A tryptophan on a short helix of proline iminopeptidase from Streptomyces lies against a long helix of a 69-residue minibinder. Around it, the binding site takes in the edge of a β-sheet, several loops and a helical surface that mixes charged and nonpolar residues. All structures and binding effects here are model predictions, and experiments might show something different.

Target sequence: MTDHPQLDEEEDRERAILQWSIEFEDRERALEHAGRMAEPWFGINHECNKALNAERRRLWGTPELYAACQALDLPVLIVDGERDIRPRSAIDSLERALPRVRRVILPEAGHLPWVEDPKGFRAAVTAALR

Starting binder: MFDSPFFVFYVTKKGKPFLVVFKADEDDLGLFEQFEEQFKEEFKKINKKSKYSVRLIVAAKLILKLLSS

Predicted complex (target, then binder):
Amino acid sequence: MTDHPQLDEEEDRERAILQWSIEFEDRERALEHAGRMAEPWFGINHECNKALNAERRRLWGTPELYAACQALDLPVLIVDGERDIRPRSAIDSLERALPRVRRVILPEAGHLPWVEDPKGFRAAVTAALR
Amino acid sequence: MFDSPFFVFYVTKKGKPFLVVFKADEDDLGLFEQFEEQFKEEFKKINKKSKYSVRLIVAAKLILKLLSS
């Protein structure tokens, strides 16, 4: 347990902003845009991050998870940003496993589509509903 | 099977559920509250009269529970 929780939260916020800013070619606006993605700031739950990754590592690649995805009878919208530095192929196996899926690539978004291209995100959701 | 972690938002509109999915990094999973609140704010903007309920599903076991029949 840390003795300085407010300092940890500010360090977390600053680190997140820096991490997000590397996605933008416009260096003048990179920090401004990344700062907007952290406002308001709700914090990082590091204990949950560790636990969720441990659960993911146990379940990813299992036949049980794949079978559950194949049985899913809900519409699924996958939203990707075109400028995301993470490869689009990273979620291809999920798309292949889902029977009722649509995937949209937003040309004005990177890693956080609802933050970076909110209008494109809302349009994609509206279209998926009709 | 799956190449990366992902976030799943369970969204209902007038009792009709659908899922919205984004790929994530390992470092993103602790940001679930941050992303859920931002996501809810964007859904409020789609239609002032829309009645969306949005819930983030970060645990793979919860996804399996939702999918079982």
């Amino acid at each position: 347990m840390t003795d300085h929780p407010q300092l940890d939260e500010e360090e977390d916020r600053e680190r997140a902003i820096l991490q997000w800013s590397i996605e933008f070619e416009d260096r003048e606006r990179a920090l401004e845009h990344a700062g907007r993605m952290a406002e308001p700031w709700f914090g990082i739950n590091h204990e949950c991050n560790k636990a969720l990754n441990a659960e993911r590592r146990r379940l990813w690649g299992t036949p049980e998870l794949y079978a559950a995805c194949q049985a899913l009878d809900l519409p699924v919208l996958i939203v990707d940003g075109e400028r995301d530095i993470r490869p689009r192929s990273a979620i291809d196996s999920l798309e292949r496993a889902l029977p009722r899926v649509r995937r949209v690539i937003l040309p004005e978004a990177g890693h956080l589509p609802w933050v970076e291209d909110p209008k494109g995100f809302r349009a994609a959701v509206t279209a998926a509903l009709r | 099977m799956f190449d990366s972690p992902f976030f799943v938002f369970y969204v209902t509109k007038k009792g009709k559920p659908f899922l919205v999915v984004f790929k994530a990094d390992e470092d993103d999973l602790g940001l679930f509250e941050q992303f859920e609140e931002q996501f809810k704010e964007e859904f409020k903007k789609i239609n002032k009269k829309s009645k969306y309920s949005v819930r983030l599903i970060v645990a793979a076991k919860l996804i399996l529970k939702l999918l079982s029949s």

The first variant changes binder leucine 29 to phenylalanine, and predicted binding is unchanged. This loop residue hydrogen-bonds through its backbone to target Asn49 and rests against Leu52 and Asn53. The ring keeps these contacts and also lies against Asn49 and Arg56, suggesting room for a larger side chain but little reward for it. Leu29 stays.

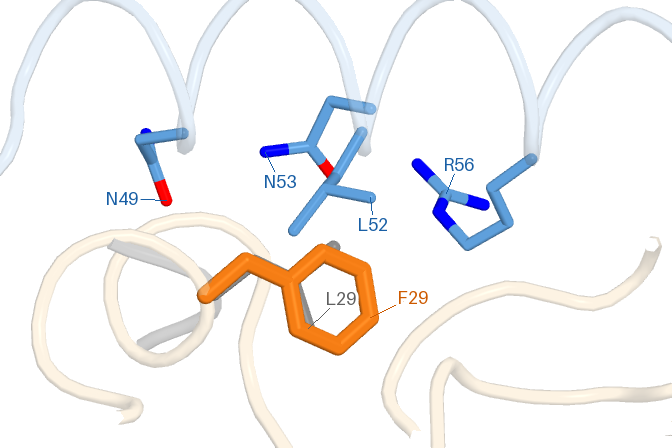
Leucine 29 to phenylalanine near target Asn49, Leu52, Asn53 and Arg56, with the old side chain gray, the new one orange and target residues blue. Each close-up shows one of several predicted models, with close polar atoms joined by dashes; the text counts only contacts that most of the models share.

Changing aspartate 25 to glutamate together with glutamate 26 to lysine leaves computed binding about level. In this binder loop, either acid at position 25 forms a salt bridge with target Arg86. Lys26 gives up the bridge to target Arg56 but keeps a backbone hydrogen bond to Asn53. That bridge appears dispensable in this combination, and neither substitution is adopted.

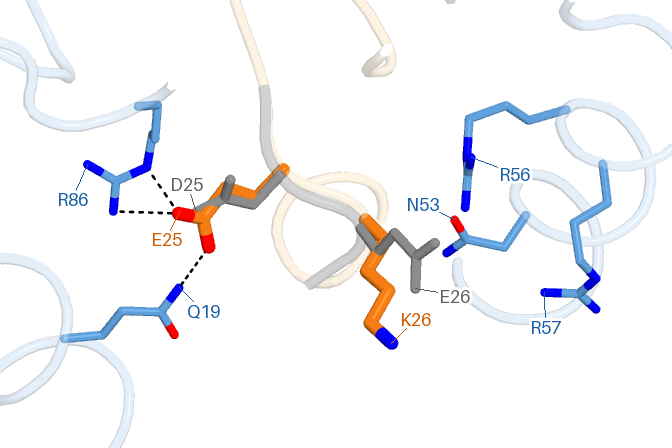
Aspartate 25 to glutamate and glutamate 26 to lysine, with target Asn53, Arg56, Arg57 and Arg86.

Substituting phenylalanine 35 to tyrosine, in the binder's first helix, makes no predicted difference to binding. Both rings sit against target Trp20, Leu112 and Trp114, and the hydroxyl adds a hydrogen bond to Trp20. Such a bond may only repay the cost of taking the hydroxyl out of water. Phe35 remains.

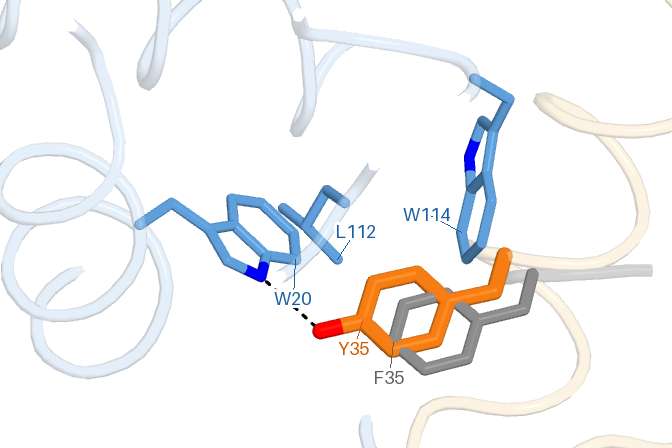
Phenylalanine 35 to tyrosine among target Trp20, Leu112 and Trp114.

Alanine 60 to proline, in the binder's second helix, is predicted to strengthen binding. Alanine contacts target Glu55, Leu59 and Trp60, whereas proline contacts Glu55, Arg56 and Trp60. Proline is often comfortable at the start of a helix, and its rigid nonpolar ring may steady the backbone against the target's tryptophan. This variant becomes the best design so far.

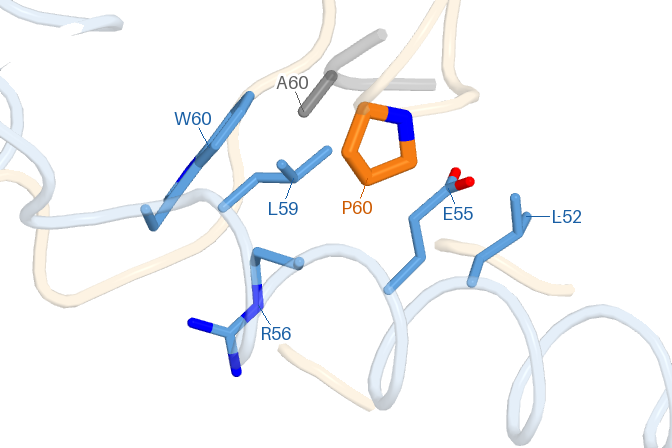
Alanine 60 to proline beside target Glu55, Arg56, Leu59 and Trp60.

With lysine 23 to glutamine, predicted binding holds steady. On the binder's second strand, lysine forms salt bridges with target Asp80 and Asp84 but also lies near the positive Arg88. Glutamine removes attraction and repulsion alike, while hydrogen-bonding to Arg86 and the backbone of Pro87. These effects may cancel, and Lys23 is retained.

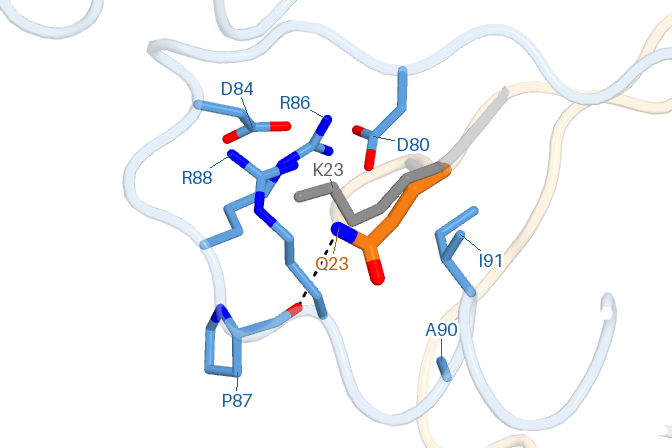
Lysine 23 to glutamine near target Asp80, Asp84, Arg86, Pro87 and Arg88.

A variant combining leucine 19 to arginine with lysine 45 to glutamate is predicted to bind far more weakly. Binder residue 19 still pairs its backbone with target Pro75 and Leu77, but now holds a charge against the nonpolar Leu74 and Val76. In the first helix, Glu45 removes a repulsion with target Arg122 without forming a salt bridge. The arginine's oily surroundings are the likelier problem, although the two effects cannot be separated. Both substitutions are dropped.

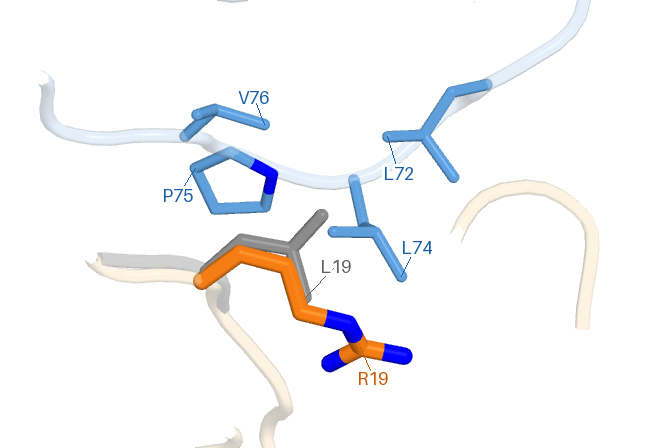
Leucine 19 to arginine beside target Leu72, Leu74, Pro75 and Val76.

For leucine 66 to arginine, computed binding goes down. The leucine, in the binder's second helix, only grazes target Leu72, and the arginine finds no lasting partner. Direct contacts explain little, though binder Ile63 loses its hold on target Trp60, which could reflect a disturbed helix. Leu66 is kept.

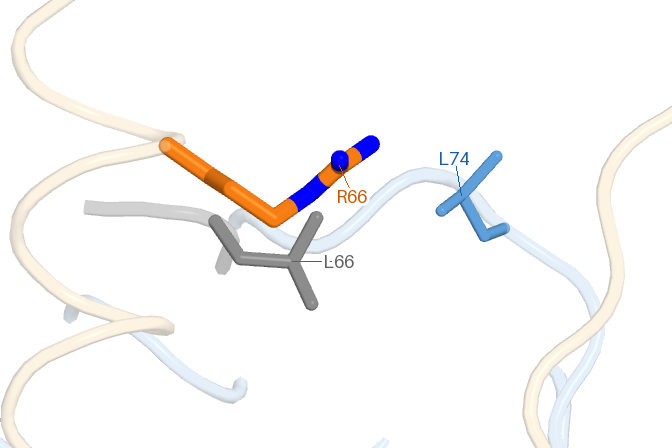
Leucine 66 to arginine, shown with target Leu74.

Tyrosine 52 to phenylalanine has no appreciable effect on predicted binding. The tyrosine sits in a binder loop and just brushes target Leu129, while phenylalanine makes no consistent contact. So marginal a position probably contributes little either way, and the tyrosine stays.

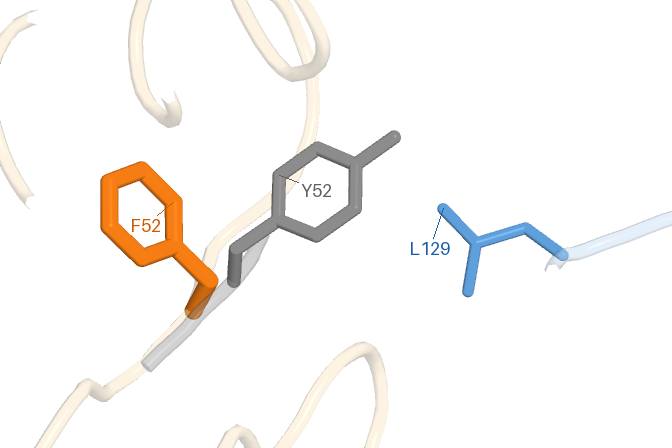
Tyrosine 52 to phenylalanine near target Leu129.

Aspartate 27 to threonine, made along with phenylalanine 39 to valine, is predicted to boost binding. Binder loop residue 27 has only slight contact with the target in either form. In the first helix, Phe39 rests on target Phe121, whereas Val39 rests on Trp114. Binder Gln38 also settles against Trp114, and Phe43 against Phe121. The smaller side chain may let the helix seat better, but neither substitution is tested alone. Both join Pro60 in the best design so far.

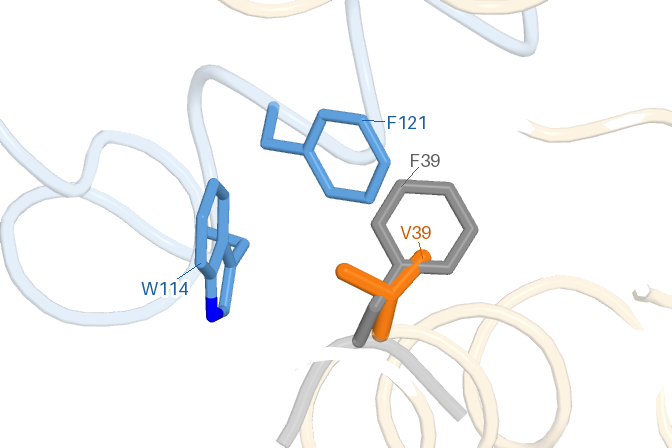
Phenylalanine 39 to valine beside target Trp114 and Phe121.

Predicted binding is unchanged by lysine 23 to asparagine. The binder loses its salt bridges to target Asp80 and Asp84, but the amide hydrogen-bonds to Asp84 and the backbone of Pro87. As with glutamine, a neutral polar group seems an adequate stand-in for the charge. Lysine stays in place.

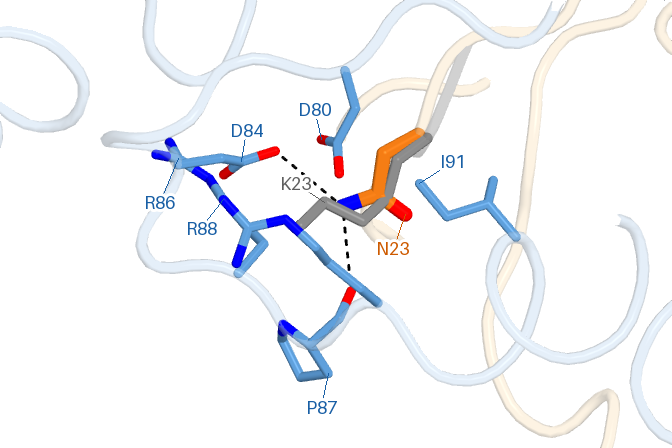
Lysine 23 to asparagine near target Asp80, Asp84, Pro87 and Arg88.

Serine 68 to lysine neither raises nor lowers computed binding. At the end of the binder's second helix, serine scarcely reaches target Ala68, while lysine forms a salt bridge with Glu64. Water probably competes well for an ion pair at the rim of the site. The substitution is not carried forward.

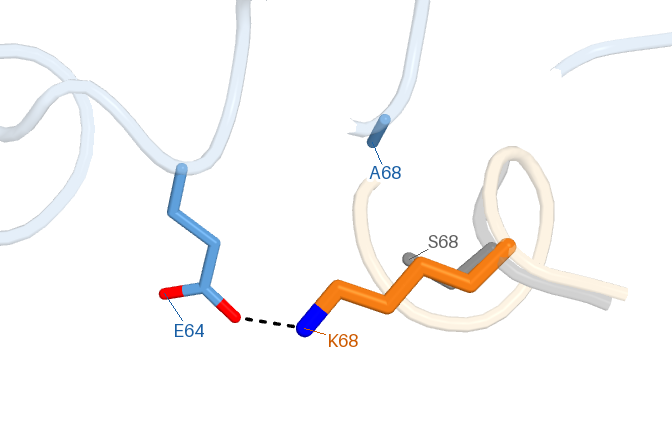
Serine 68 to lysine with target Glu64 and Ala68.

Pairing lysine 23 to leucine with leucine 67 to isoleucine is predicted to diminish binding. Binder Leu23 still touches target Arg86 and Ile91 but forms no salt bridges or hydrogen bonds. Ile67, in the second helix, keeps contact with target Ala68 and Leu72 and adds Cys69. Since glutamine and asparagine are tolerated at position 23, the loss of hydrogen bonding is a more plausible cause than the loss of charge. The isoleucine could also contribute, and neither is kept.

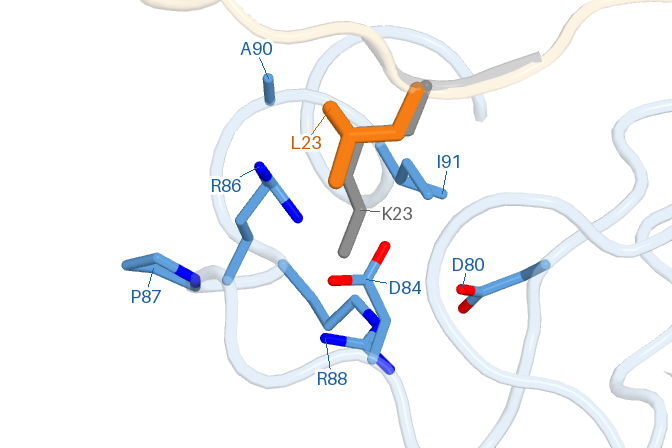
Lysine 23 to leucine near target Asp80, Asp84, Arg86 and Ile91.

The variant with phenylalanine 22 to methionine is predicted to bind about as well as the best design so far. From the binder's second strand, both side chains reach target Val79, Pro113, Trp114 and Phe121. This pocket appears to accept nonpolar bulk with or without a ring. Phe22 remains.

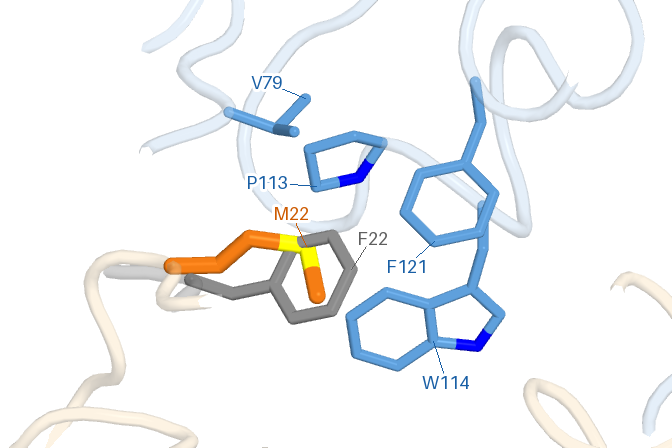
Phenylalanine 22 to methionine among target Val79, Pro113, Trp114 and Phe121.

When the binder is changed from proline 60 to aspartate, predicted binding is reduced. The contacts with target Glu55, Arg56 and Trp60 disappear, leaving only a faint touch on Leu65. Alanine and proline both lie against this patch, whereas a carboxylate is probably ill suited to the tryptophan and the nearby glutamate. Pro60 is retained.

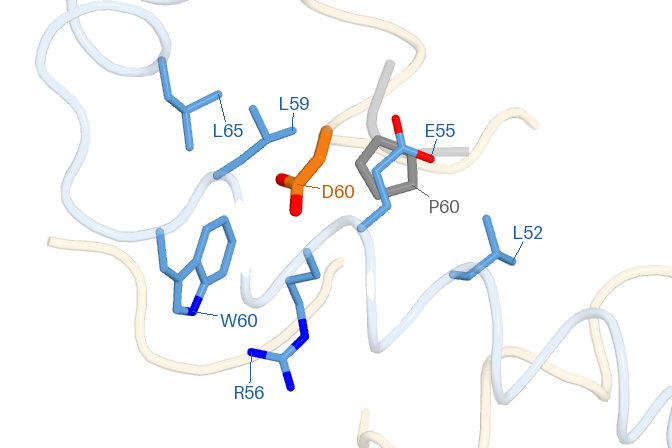
Proline 60 to aspartate near target Glu55, Arg56, Trp60 and Leu65.

Serine 68 to alanine leaves predicted binding where it was. Either binder residue makes only glancing contact with target Ala68. Together with the lysine result, this suggests a position that matters little to the interface, and serine stays.

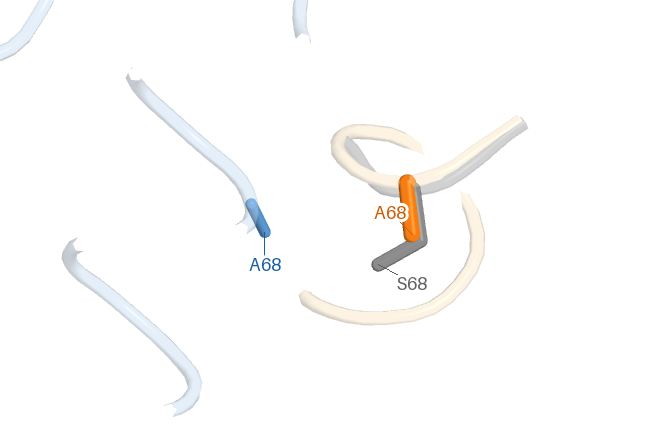
Serine 68 to alanine opposite target Ala68.

With leucine 31 to asparagine, computed binding goes up. The leucine, in the loop before the binder's first helix, lies against target Trp20, Trp41 and Ile44, while asparagine only skims these residues and Gly43. Lost contact does not explain the gain, though asparagine may suit the loop's shape better. The substitution is kept.

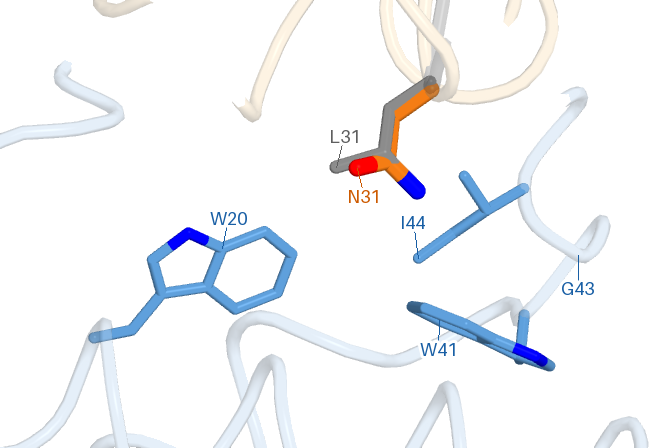
Leucine 31 to asparagine near target Trp20, Trp41, Gly43 and Ile44.

This variant, carrying Thr27, Asn31, Val39 and Pro60, is the best overall. It is predicted to bind far more tightly than the starting binder, with a confidently modelled interface.

Final binder: MFDSPFFVFYVTKKGKPFLVVFKADETDLGNFEQFEEQVKEEFKKINKKSKYSVRLIVAPKLILKLLSS

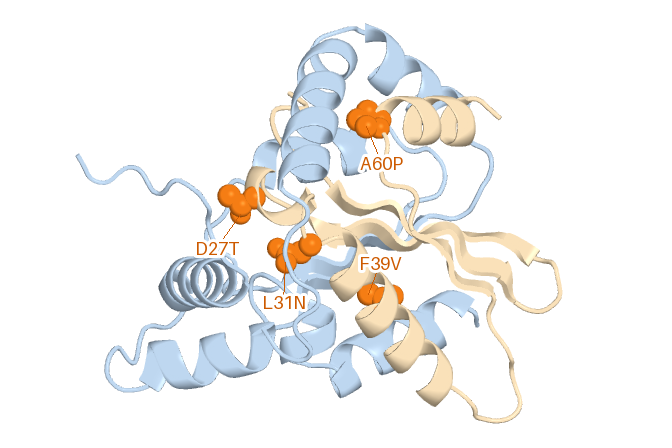
The whole final complex, with the target pale blue, the binder pale orange and side chains that differ from the start as orange spheres.

The predictions favor a binder that pairs its strand with the target's sheet edge through residues 19 and 21, and that covers the flanking hydrophobic patches. Binder Leu19 lies on target Leu74 and Val76. The surface around target Trp114 and Phe121 takes phenylalanine or methionine at binder position 22, an aromatic ring at 35, and Val39, which is favored in combination with Thr27. Around target Trp60, proline is the best residue tried at binder position 60, and it is joined there by Phe2, Phe6 and Leu64.

Among the binder's other positions, 23 appears to need a hydrogen-bonding side chain, charged or not, and 31 favors asparagine over leucine. Extra bulk at 29, a hydroxyl at 35 and a salt bridge from 68 bring no predicted gain. The predictions argue against aspartate at 60 and arginine at 66 and, less certainly because each is tested with another substitution, against arginine at 19 and leucine at 23.